The site addressed here on a proteobacterial gamma-glutamylcyclotransferase poses a problem of mixed chemistry. Basic side chains lie near an acidic helical stretch, with valines, alanines and aromatic rings among them, so a binder must accommodate both charges and nonpolar surface at once. The starting design, a 63-residue minibinder, meets it with an N-terminal loop and a helical body.

Target sequence: MAAGMKWYFAYGSNMDARRLFDDRMKSKGIVWGERIGGRLDGWRLTFDKLVTRAGAPPGAGAGNIVTASGEAVHGTLNLLPPAGFDELDVHEGVAGGHYERRTVPVVRADNGEAVEAIAYVALKVAAGLRPTRAYLACLLAGRDLLPADYWERLGATPTVD

Starting binder sequence: SVLFFGDDGSFGSDEADLEEALAAATTPEDRAELRAVLEYMIARPYTPEDLAMYRRILRRLNA

Co-folded model of the target and the binder:
């Protein structure tokens, strides 16, 4: 494992490996490591992140996680260098107060070991939002690393379109 | 599709994305946000080519 590598826990659109690596990391020359499944206990997935970009469909929300005793979020763990987090901070709008980095304990699906991982938790939220079908498709692209029942529940998520 | 940055509500970081953001930043709040993002990127160890591009966009934003 290269020096400075840390786990990134993706629960939203970055579960789509093509989006995360081919579209965002590779074009900036950023080399990544392992990609595995992970579970974050005590949190739940929401779609309450306010999308402020012009042209966004009315009522559209991006993914977020909130604390929720007895619930869990499944996603992908991605081993990234510091430059990967610099790039993610841009896409997550950290400087603009959209998301913030949070260190959370994620259980590796491959061996059951808890690791410290960075996740992005939304600061700009609103009630009544739903994902678009395109956004949801990004989450469903994590199928190979998600429990089958969790993936099926994701697929049933109501969308704005 | 998943190939378009921003269809998931994210902020893009290539020149085309930043040009789109510059054109869309019509309020003082949006301009301040874009400025903060560009200043963040300029402080990071991106390539000289990328840094020059970020600085060009920032100069136009501040003009």
């Amino acid at each position: 494992m290269a020096a400075g590598m840390k786990w990134y826990f993706a629960y939203g659109s970055n579960m789509d490996a093509r989006r995360l690596f081919d579209d965002r990391m590779k074009s900036k020359g950023i080399v990544w490591g392992e990609r595995i499944g992970g579970r974050l206990d005590g949190w739940r997935l929401t779609f309450d992140k306010l999308v402020t970009r012009a042209g966004a469909p009315p009522g559209a929300g991006a993914g977020n996680i909130v604390t929720a005793s007895g619930e869990a979020v499944h996603g992908t763990l991605n081993l990234l260098p510091p430059a990967g987090f610099d790039e993610l901070d841009v896409h997550e709008g950290v400087a603009g107060g959209h998301y913030e980095r949070r260190t959370v304990p994620v259980v590796r699906a491959d061996n059951g070991e808890a690791v410290e991982a960075i996740a992005y938790v939304a600061l700009k939220v609103a009630a009544g939002l739903r994902p678009t079908r395109a956004y949801l498709a990004c989450l469903l692209a994590g199928r190979d690393l998600l429990p089958a029942d969790y993936w099926e529940r994701l697929g049933a998520t109501p969308t704005v379109d | 599709s998943v190939l378009f940055f921003g269809d998931d509500g994210s902020f893009g970081s290539d020149e085309a994305d930043l040009e789109e953001a510059l054109a869309a930043a019509t309020t003082p709040e949006d301009r301040a946000e874009l400025r903060a993002v560009l200043e963040y990127m300029i402080a990071r160890p991106y390539t000289p080519e990328d840094l020059a591009m970020y600085r060009r966009i920032l100069r136009r934003l501040n003009a």

All structures are computed, and every change in binding is a model's prediction rather than a measurement. Each round mutates the template, the best design so far. Mutated residues always belong to the binder, and the residues they contact to the target.

Round 1 changes tyrosine 40 to threonine and methionine 41 to glutamate, both in the second helix. Tyr40 hydrogen-bonds to Asp89 and lies against Val90 and Ala95, while Met41 also rests on Val90. Following these mutations, the complex is predicted to be far less stable. No reliable pose emerges. Threonine probably lacks the ring's reach, and glutamate brings negative charge to a nonpolar spot flanked by acids.

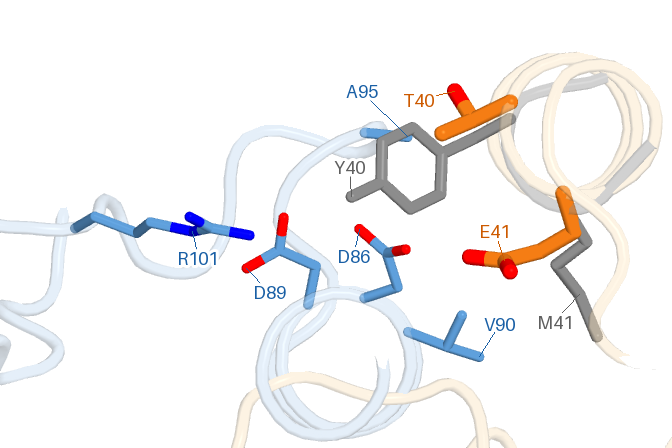
Tyrosine 40 to threonine and methionine 41 to glutamate, overlaid on the template pose near target Asp89, Val90 and Ala95, with old side chains gray, new ones orange and target residues blue. Dashes in these pictures mark polar contacts in a single prediction; some don't hold up in repeat predictions, and the text doesn't count them.

Round 2 changes alanine 24 to methionine and arginine 44 to asparagine. Ala24, in the first helix, has no lasting target contact, whereas the loop residue Arg44 forms a salt bridge with Asp86. The prediction: a much worse binder. Its placement is uncertain. Short, neutral asparagine cannot keep the ion pair, although the bulkier residue 24 may also contribute.

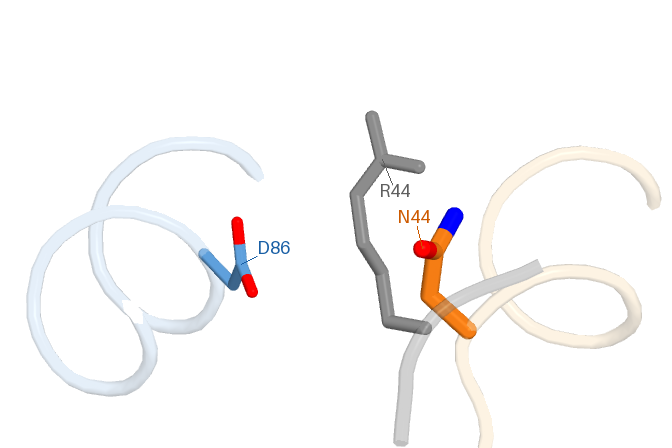
Arginine 44 to asparagine, with target Asp86.

Round 3 changes valine 2 to phenylalanine and serine 13 to glutamate in the N-terminal loop. Val2 holds no regular contact, while binder Ser13 hydrogen-bonds to Glu87 and, through its backbone, to Lys28. The modelled complex shows severely impaired binding. The pose is unresolved, plausibly because glutamate is too large here and repels Glu87; the phenylalanine's share is unknown.

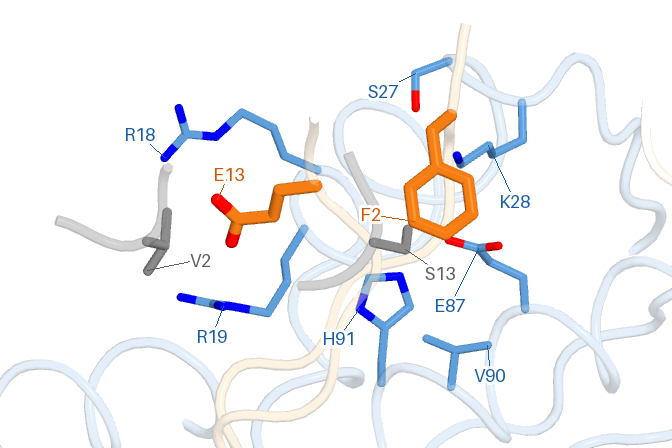
Serine 13 to glutamate and valine 2 to phenylalanine, overlaid on the template pose near target Lys28, Glu87 and His91.

Round 4 changes phenylalanine 11 to arginine and alanine 36 to aspartate. Phe11 lies against His91 and makes backbone hydrogen bonds with it, and Ala36, in the second helix, grazes Ala95. This variant is expected to bind the target worse. The model cannot place it with confidence. Both mutations put charge where nonpolar side chains meet the target, which may be the cost.

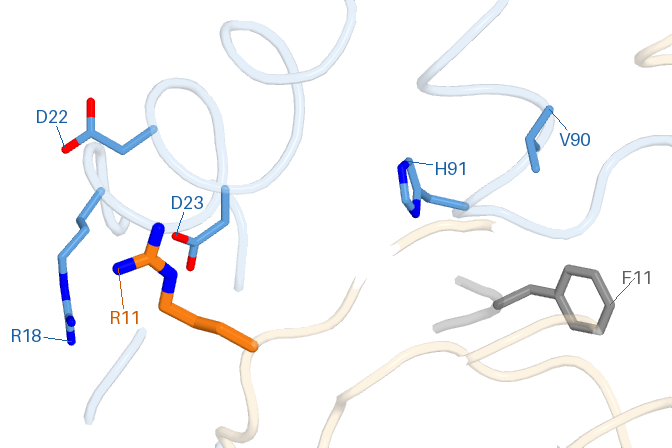
Phenylalanine 11 to arginine, overlaid on the template pose near target Val90 and His91.

Round 5 changes alanine 24, which is free of the target, to leucine, and methionine 41, which rests on Val90, to lysine. When these mutations are applied, predicted contact with the target weakens sharply. No dependable pose results. Both charges have now accompanied losses at position 41, suggesting that Val90 prefers a nonpolar partner, though neither is tested alone.

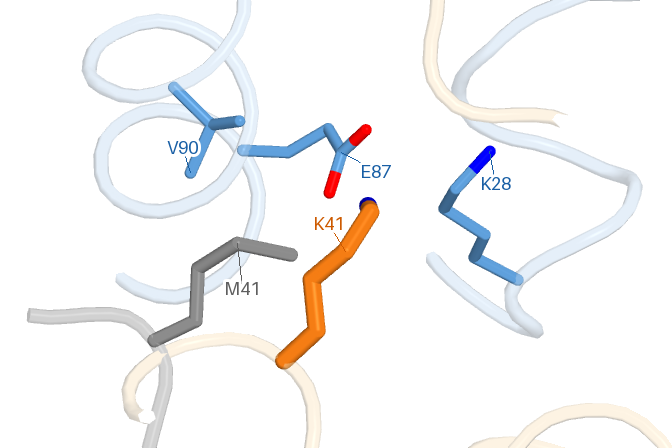
Methionine 41 to lysine, with target Lys28, Glu87 and Val90.

Round 6 changes aspartate 7 to alanine and aspartate 8 to serine. Both loop residues pair with Arg19; Asp8 also pairs with Arg24, hydrogen-bonds to target Ser13 and lies against Tyr135. The resulting complex is computed to be less stable. Its geometry is uncertain. The small replacements probably surrender the salt bridges without offering other contact in return.

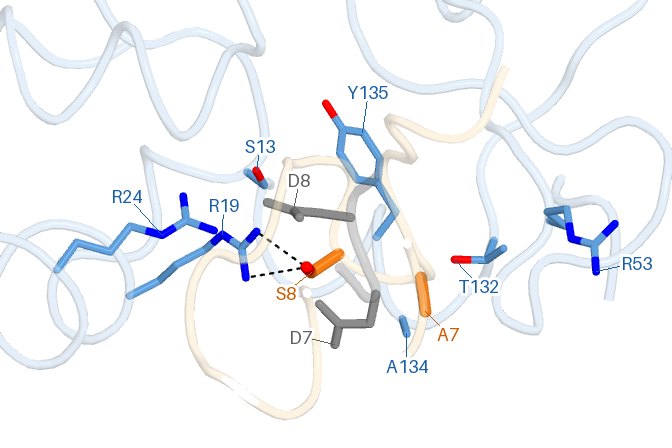
Aspartate 7 to alanine and aspartate 8 to serine, with target Ser13, Arg19, Arg24 and Tyr135.

Round 7 changes valine 2 to threonine and alanine 24 to valine, neither of which starts in sustained contact with the target. The prediction: a better binder. Thr2 now rests on Ala54, and binder Phe5 settles against His98, suggesting a better seated N-terminal loop. Val24 remains off the interface, so contacts do not explain any part it plays. Both mutations enter the template.

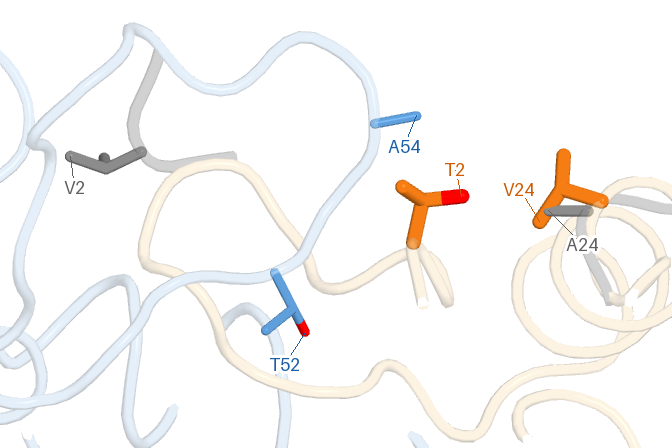
Valine 2 to threonine and alanine 24 to valine, with the previous binder overlaid on the new pose and target Thr52 and Ala54 drawn.

Round 8 changes aspartate 7 to glycine and tyrosine 54 to histidine. Asp7 pairs with Arg19, and Tyr54, in the third helix, hydrogen-bonds to Lys28. The modelled complex shows impaired binding. Gly7 only brushes Arg53, and His54 loses hold of the target. The binder shifts, breaking the contacts of Phe5 with His98, Gly6 with Arg53 and Asp8 with target Ser13. Glycine may loosen the loop, and histidine is probably too short to reach Lys28.

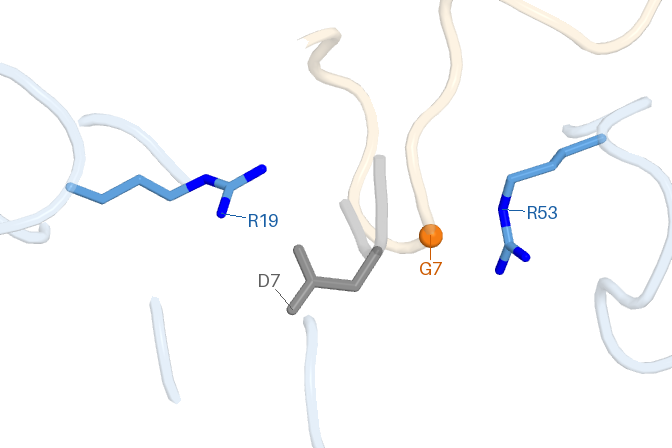
Aspartate 7 to glycine, with target Arg19 and Arg53.

Round 9 changes aspartate 8 to glutamate and glutamate 33 to lysine. Asp8 sits against Arg19, Tyr135 and target Ser13, while Glu33, in the second helix, lies on Gly96 and hydrogen-bonds to His98. This variant is predicted to bind far worse. It has no trustworthy pose. Lysine cannot accept a hydrogen bond as the carboxylate can, and the longer acid at position 8 may fit poorly.

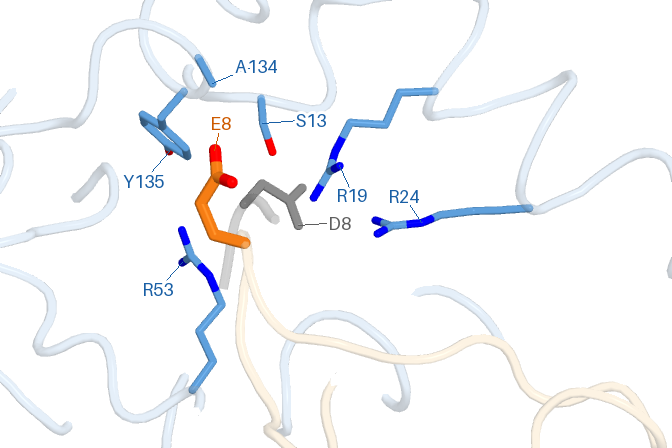
Aspartate 8 to glutamate, with target Ser13, Arg19, Arg24 and Tyr135.

Round 10 changes phenylalanine 11 to alanine and alanine 36 to glutamine. In this template Phe11 covers Val90 and His91, and Ala36 just reaches Ala95. With these mutations, contact with the target should weaken greatly, according to the model. No pose is well defined. Removing the ring probably leaves a gap, and glutamine may crowd the approach to Ala95.

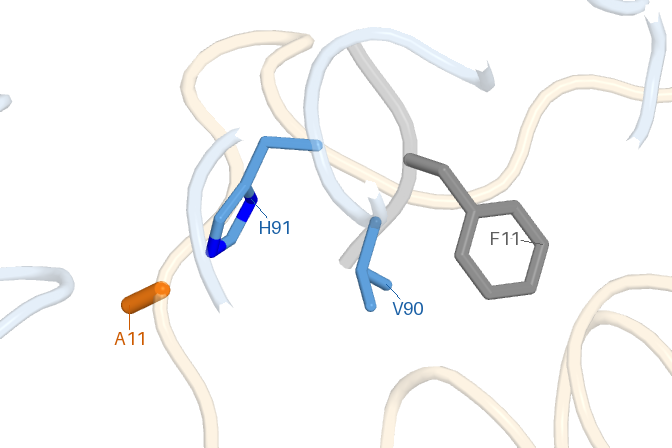
Phenylalanine 11 to alanine, overlaid on the template pose near target Val90 and His91.

Round 11 changes phenylalanine 11 to arginine and glutamate 33 to valine, altering the binder's partners for Val90 and His91 and for Gly96 and His98, respectively. The predicted complex is much less stable. Its arrangement is undetermined. Arginine is a poor substitute for a nonpolar ring and valine has no side-chain hydrogen bond to offer, so either could be responsible.

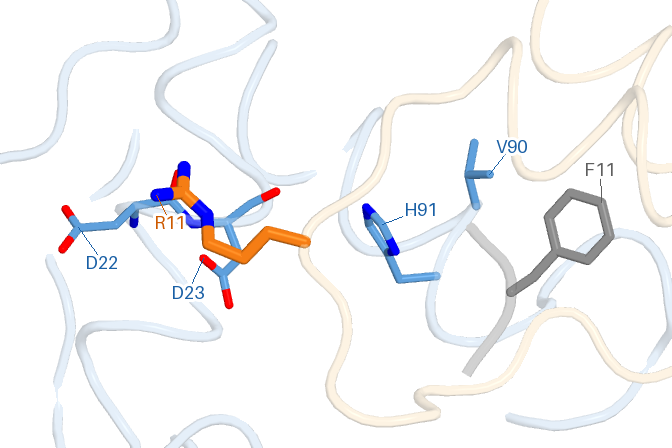
Phenylalanine 11 to arginine, overlaid on the template pose near target Asp22, Asp23, Val90 and His91.

Round 12 changes glycine 9, a loop residue that skims Val51, to isoleucine, and glutamate 33, the partner of His98, to histidine. The computed result: a far worse binder. The model settles on no pose. Isoleucine may forbid a turn that glycine allows, and the repeated losses at position 33 hint that its carboxylate matters.

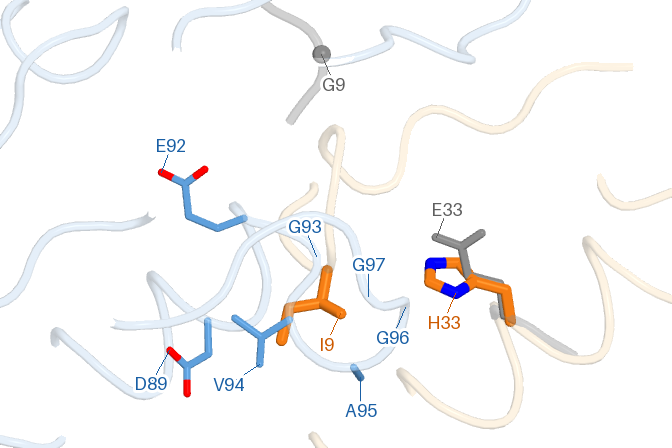
Glutamate 33 to histidine and glycine 9 to isoleucine, overlaid on the template pose near target residues Glu92 to Gly97.

Round 13 changes aspartate 8 to glutamine and valine 37 to alanine. Asp8 contacts Arg19, Tyr135 and target Ser13, and Val37, in the second helix, lightly touches Val90 and Ala95. The complex shows greatly impaired binding in the prediction. Gln8 retains only Tyr135, and Ala37 grazes only Ala95. The pose moves, separating Gly6 from Arg53, Asp7 from Arg19 and Glu33 from Gly96. The polar amide apparently fails to compensate for the lost salt bridge, while alanine may leave Val90 less covered.

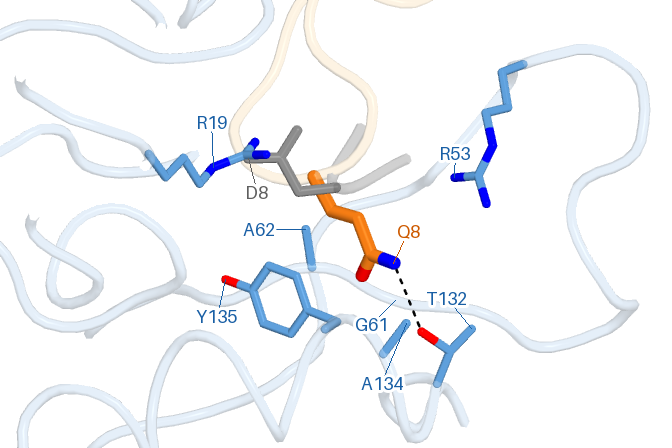
Aspartate 8 to glutamine, with target Arg19, Arg53, Ala134 and Tyr135.

Round 14 changes serine 10 to tryptophan and serine 13 to leucine. Ser10 hydrogen-bonds to Arg24 and lies against His91, while binder Ser13 links Lys28 and Glu87. This variant is expected to bind much more weakly. No credible pose is found. Both mutations exchange a hydroxyl for bulk, probably in spaces that suit only small polar groups.

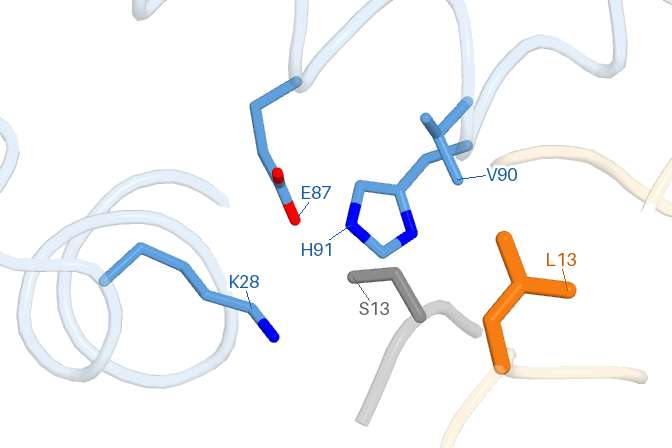
Serine 13 to leucine, with target Lys28, Glu87, Val90 and His91.

Round 15 changes phenylalanine 5, which rests on His98, to tryptophan, and glycine 12, which has no persistent contact, to arginine. When both are applied, modelled contact with the target weakens substantially. The binder's position is unclear. The larger ring may not fit, or the loop may depend on glycine's flexibility.

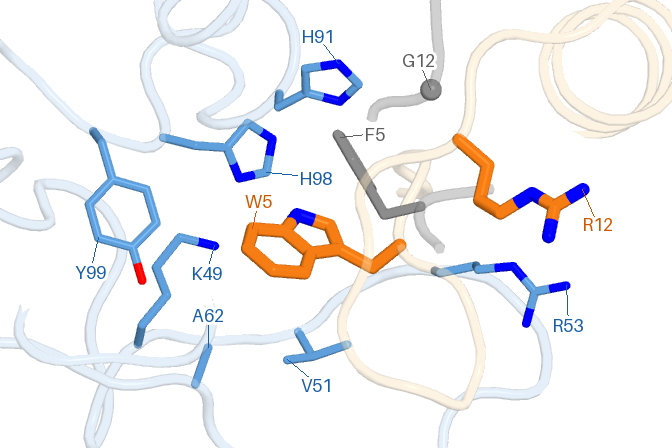
Phenylalanine 5 to tryptophan and glycine 12 to arginine, with target Lys49, Val51, His91 and His98.

Round 16 changes phenylalanine 4 to glycine and aspartate 8 to leucine. Phe4 only brushes Arg53, while Asp8 pairs with Arg19, hydrogen-bonds to target Ser13 and lies against Tyr135. Following these mutations, the complex is predicted to be far more stable. Gly4 still skims Arg53, and Leu8 nestles against Arg19, Ala134 and Tyr135, with a backbone hydrogen bond to Arg19. The loop rearranges: Ser1 and Phe5 gain backbone hydrogen bonds to Thr52 and Lys49, respectively, and Phe5 meets Glu92. It gives up the Gly6 bond to Arg53, the Asp7 salt bridge and the backbone pairing of Phe11 with His91.

Leucine resembles aspartate in shape and may suit the nonpolar surfaces here better than serine, glutamate or glutamine. Gly4 may equally be what frees the loop to move, so the credit cannot be divided. Both mutations enter the template.

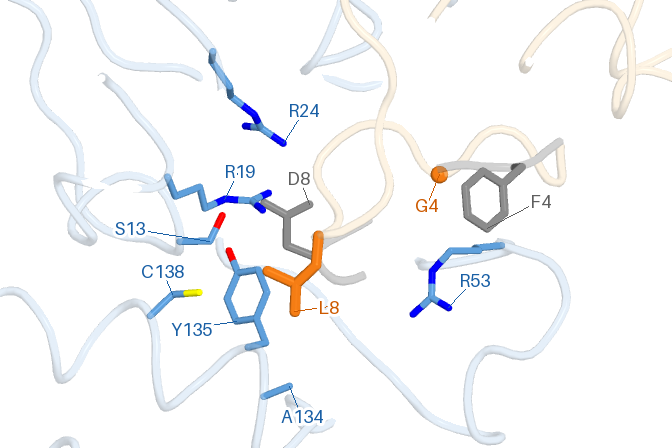
Aspartate 8 to leucine and phenylalanine 4 to glycine, with target Arg19, Arg53, Ala134 and Tyr135.

Round 17 changes aspartate 14 to asparagine and glutamate 49 to alanine. In this template the loop residue Asp14 forms a salt bridge with Lys28, and Glu49, in the third helix, has no stable contact. The prediction: a better binder. Asn14 only grazes Ser27 and Lys28, but binder Ser13 gains backbone and side-chain hydrogen bonds to Lys28. Met41 reaches Asp86, while Ala36 leaves Ala95. Neutralizing residue 14 may release Lys28 to the serine, and shedding acidic groups may ease repulsion from the target's acidic helix. Both mutations are kept.

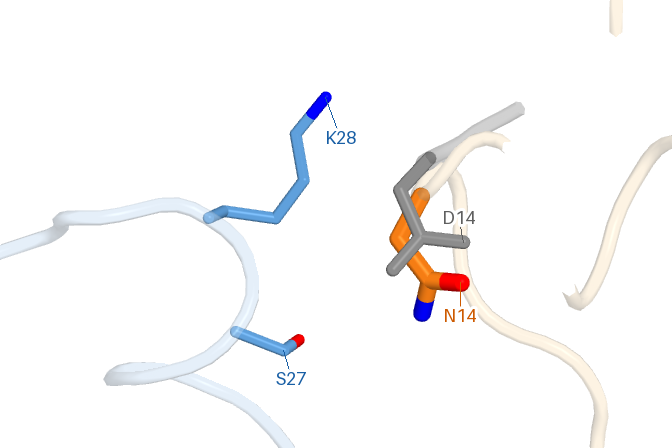
Aspartate 14 to asparagine, with target Ser27 and Lys28.

The best design overall combines the mutations of rounds 7, 16 and 17. It has a confidently modelled interface and is predicted to bind far better than the starting design.

Final binder sequence: STLGFGDLGSFGSNEADLEEALAVATTPEDRAELRAVLEYMIARPYTPADLAMYRRILRRLNA

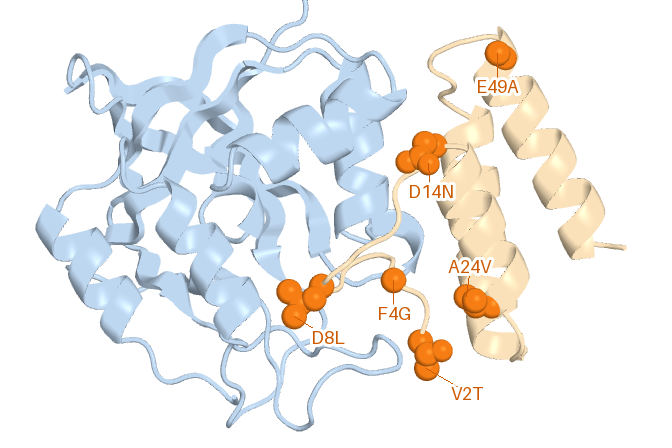
The final complex, with the target pale blue, the binder pale orange and side chains that differ from the start shown as orange spheres.

Because every mutation is tested in a pair, preferences at single positions remain inferences. On the target's acidic helix, the predictions favor binder Tyr40 for hydrogen bonding to Asp89 and covering Val94 and Ala95, nonpolar Val37 and Met41 over Val90, and long, basic Arg44 beside Asp86. Nearby, they favor binder Glu33 as a hydrogen-bonding partner for target His98. Target Lys28 is best served by a polar network from binder Ser13, Asp50 and Tyr54, with a neutral residue at position 14.

In the binder's N-terminal loop, the predictions favor small hydroxyl groups at positions 10 and 13, facing target Arg24 and His91 and target Lys28 and Glu87, respectively. They also favor threonine at 2 against target Ala54, leucine at 8 against target Tyr135, glycines at 4, 9 and 12, and retention of Phe5, Asp7 and Phe11, although the last has no clear target contact in the final model. They disfavor charge at position 41, bulk in place of the loop's serines and glycines, and loss of the carboxylate at 33. Not every salt bridge needs preserving, since predicted binding improves in designs that trade some for nonpolar packing and hydrogen bonds.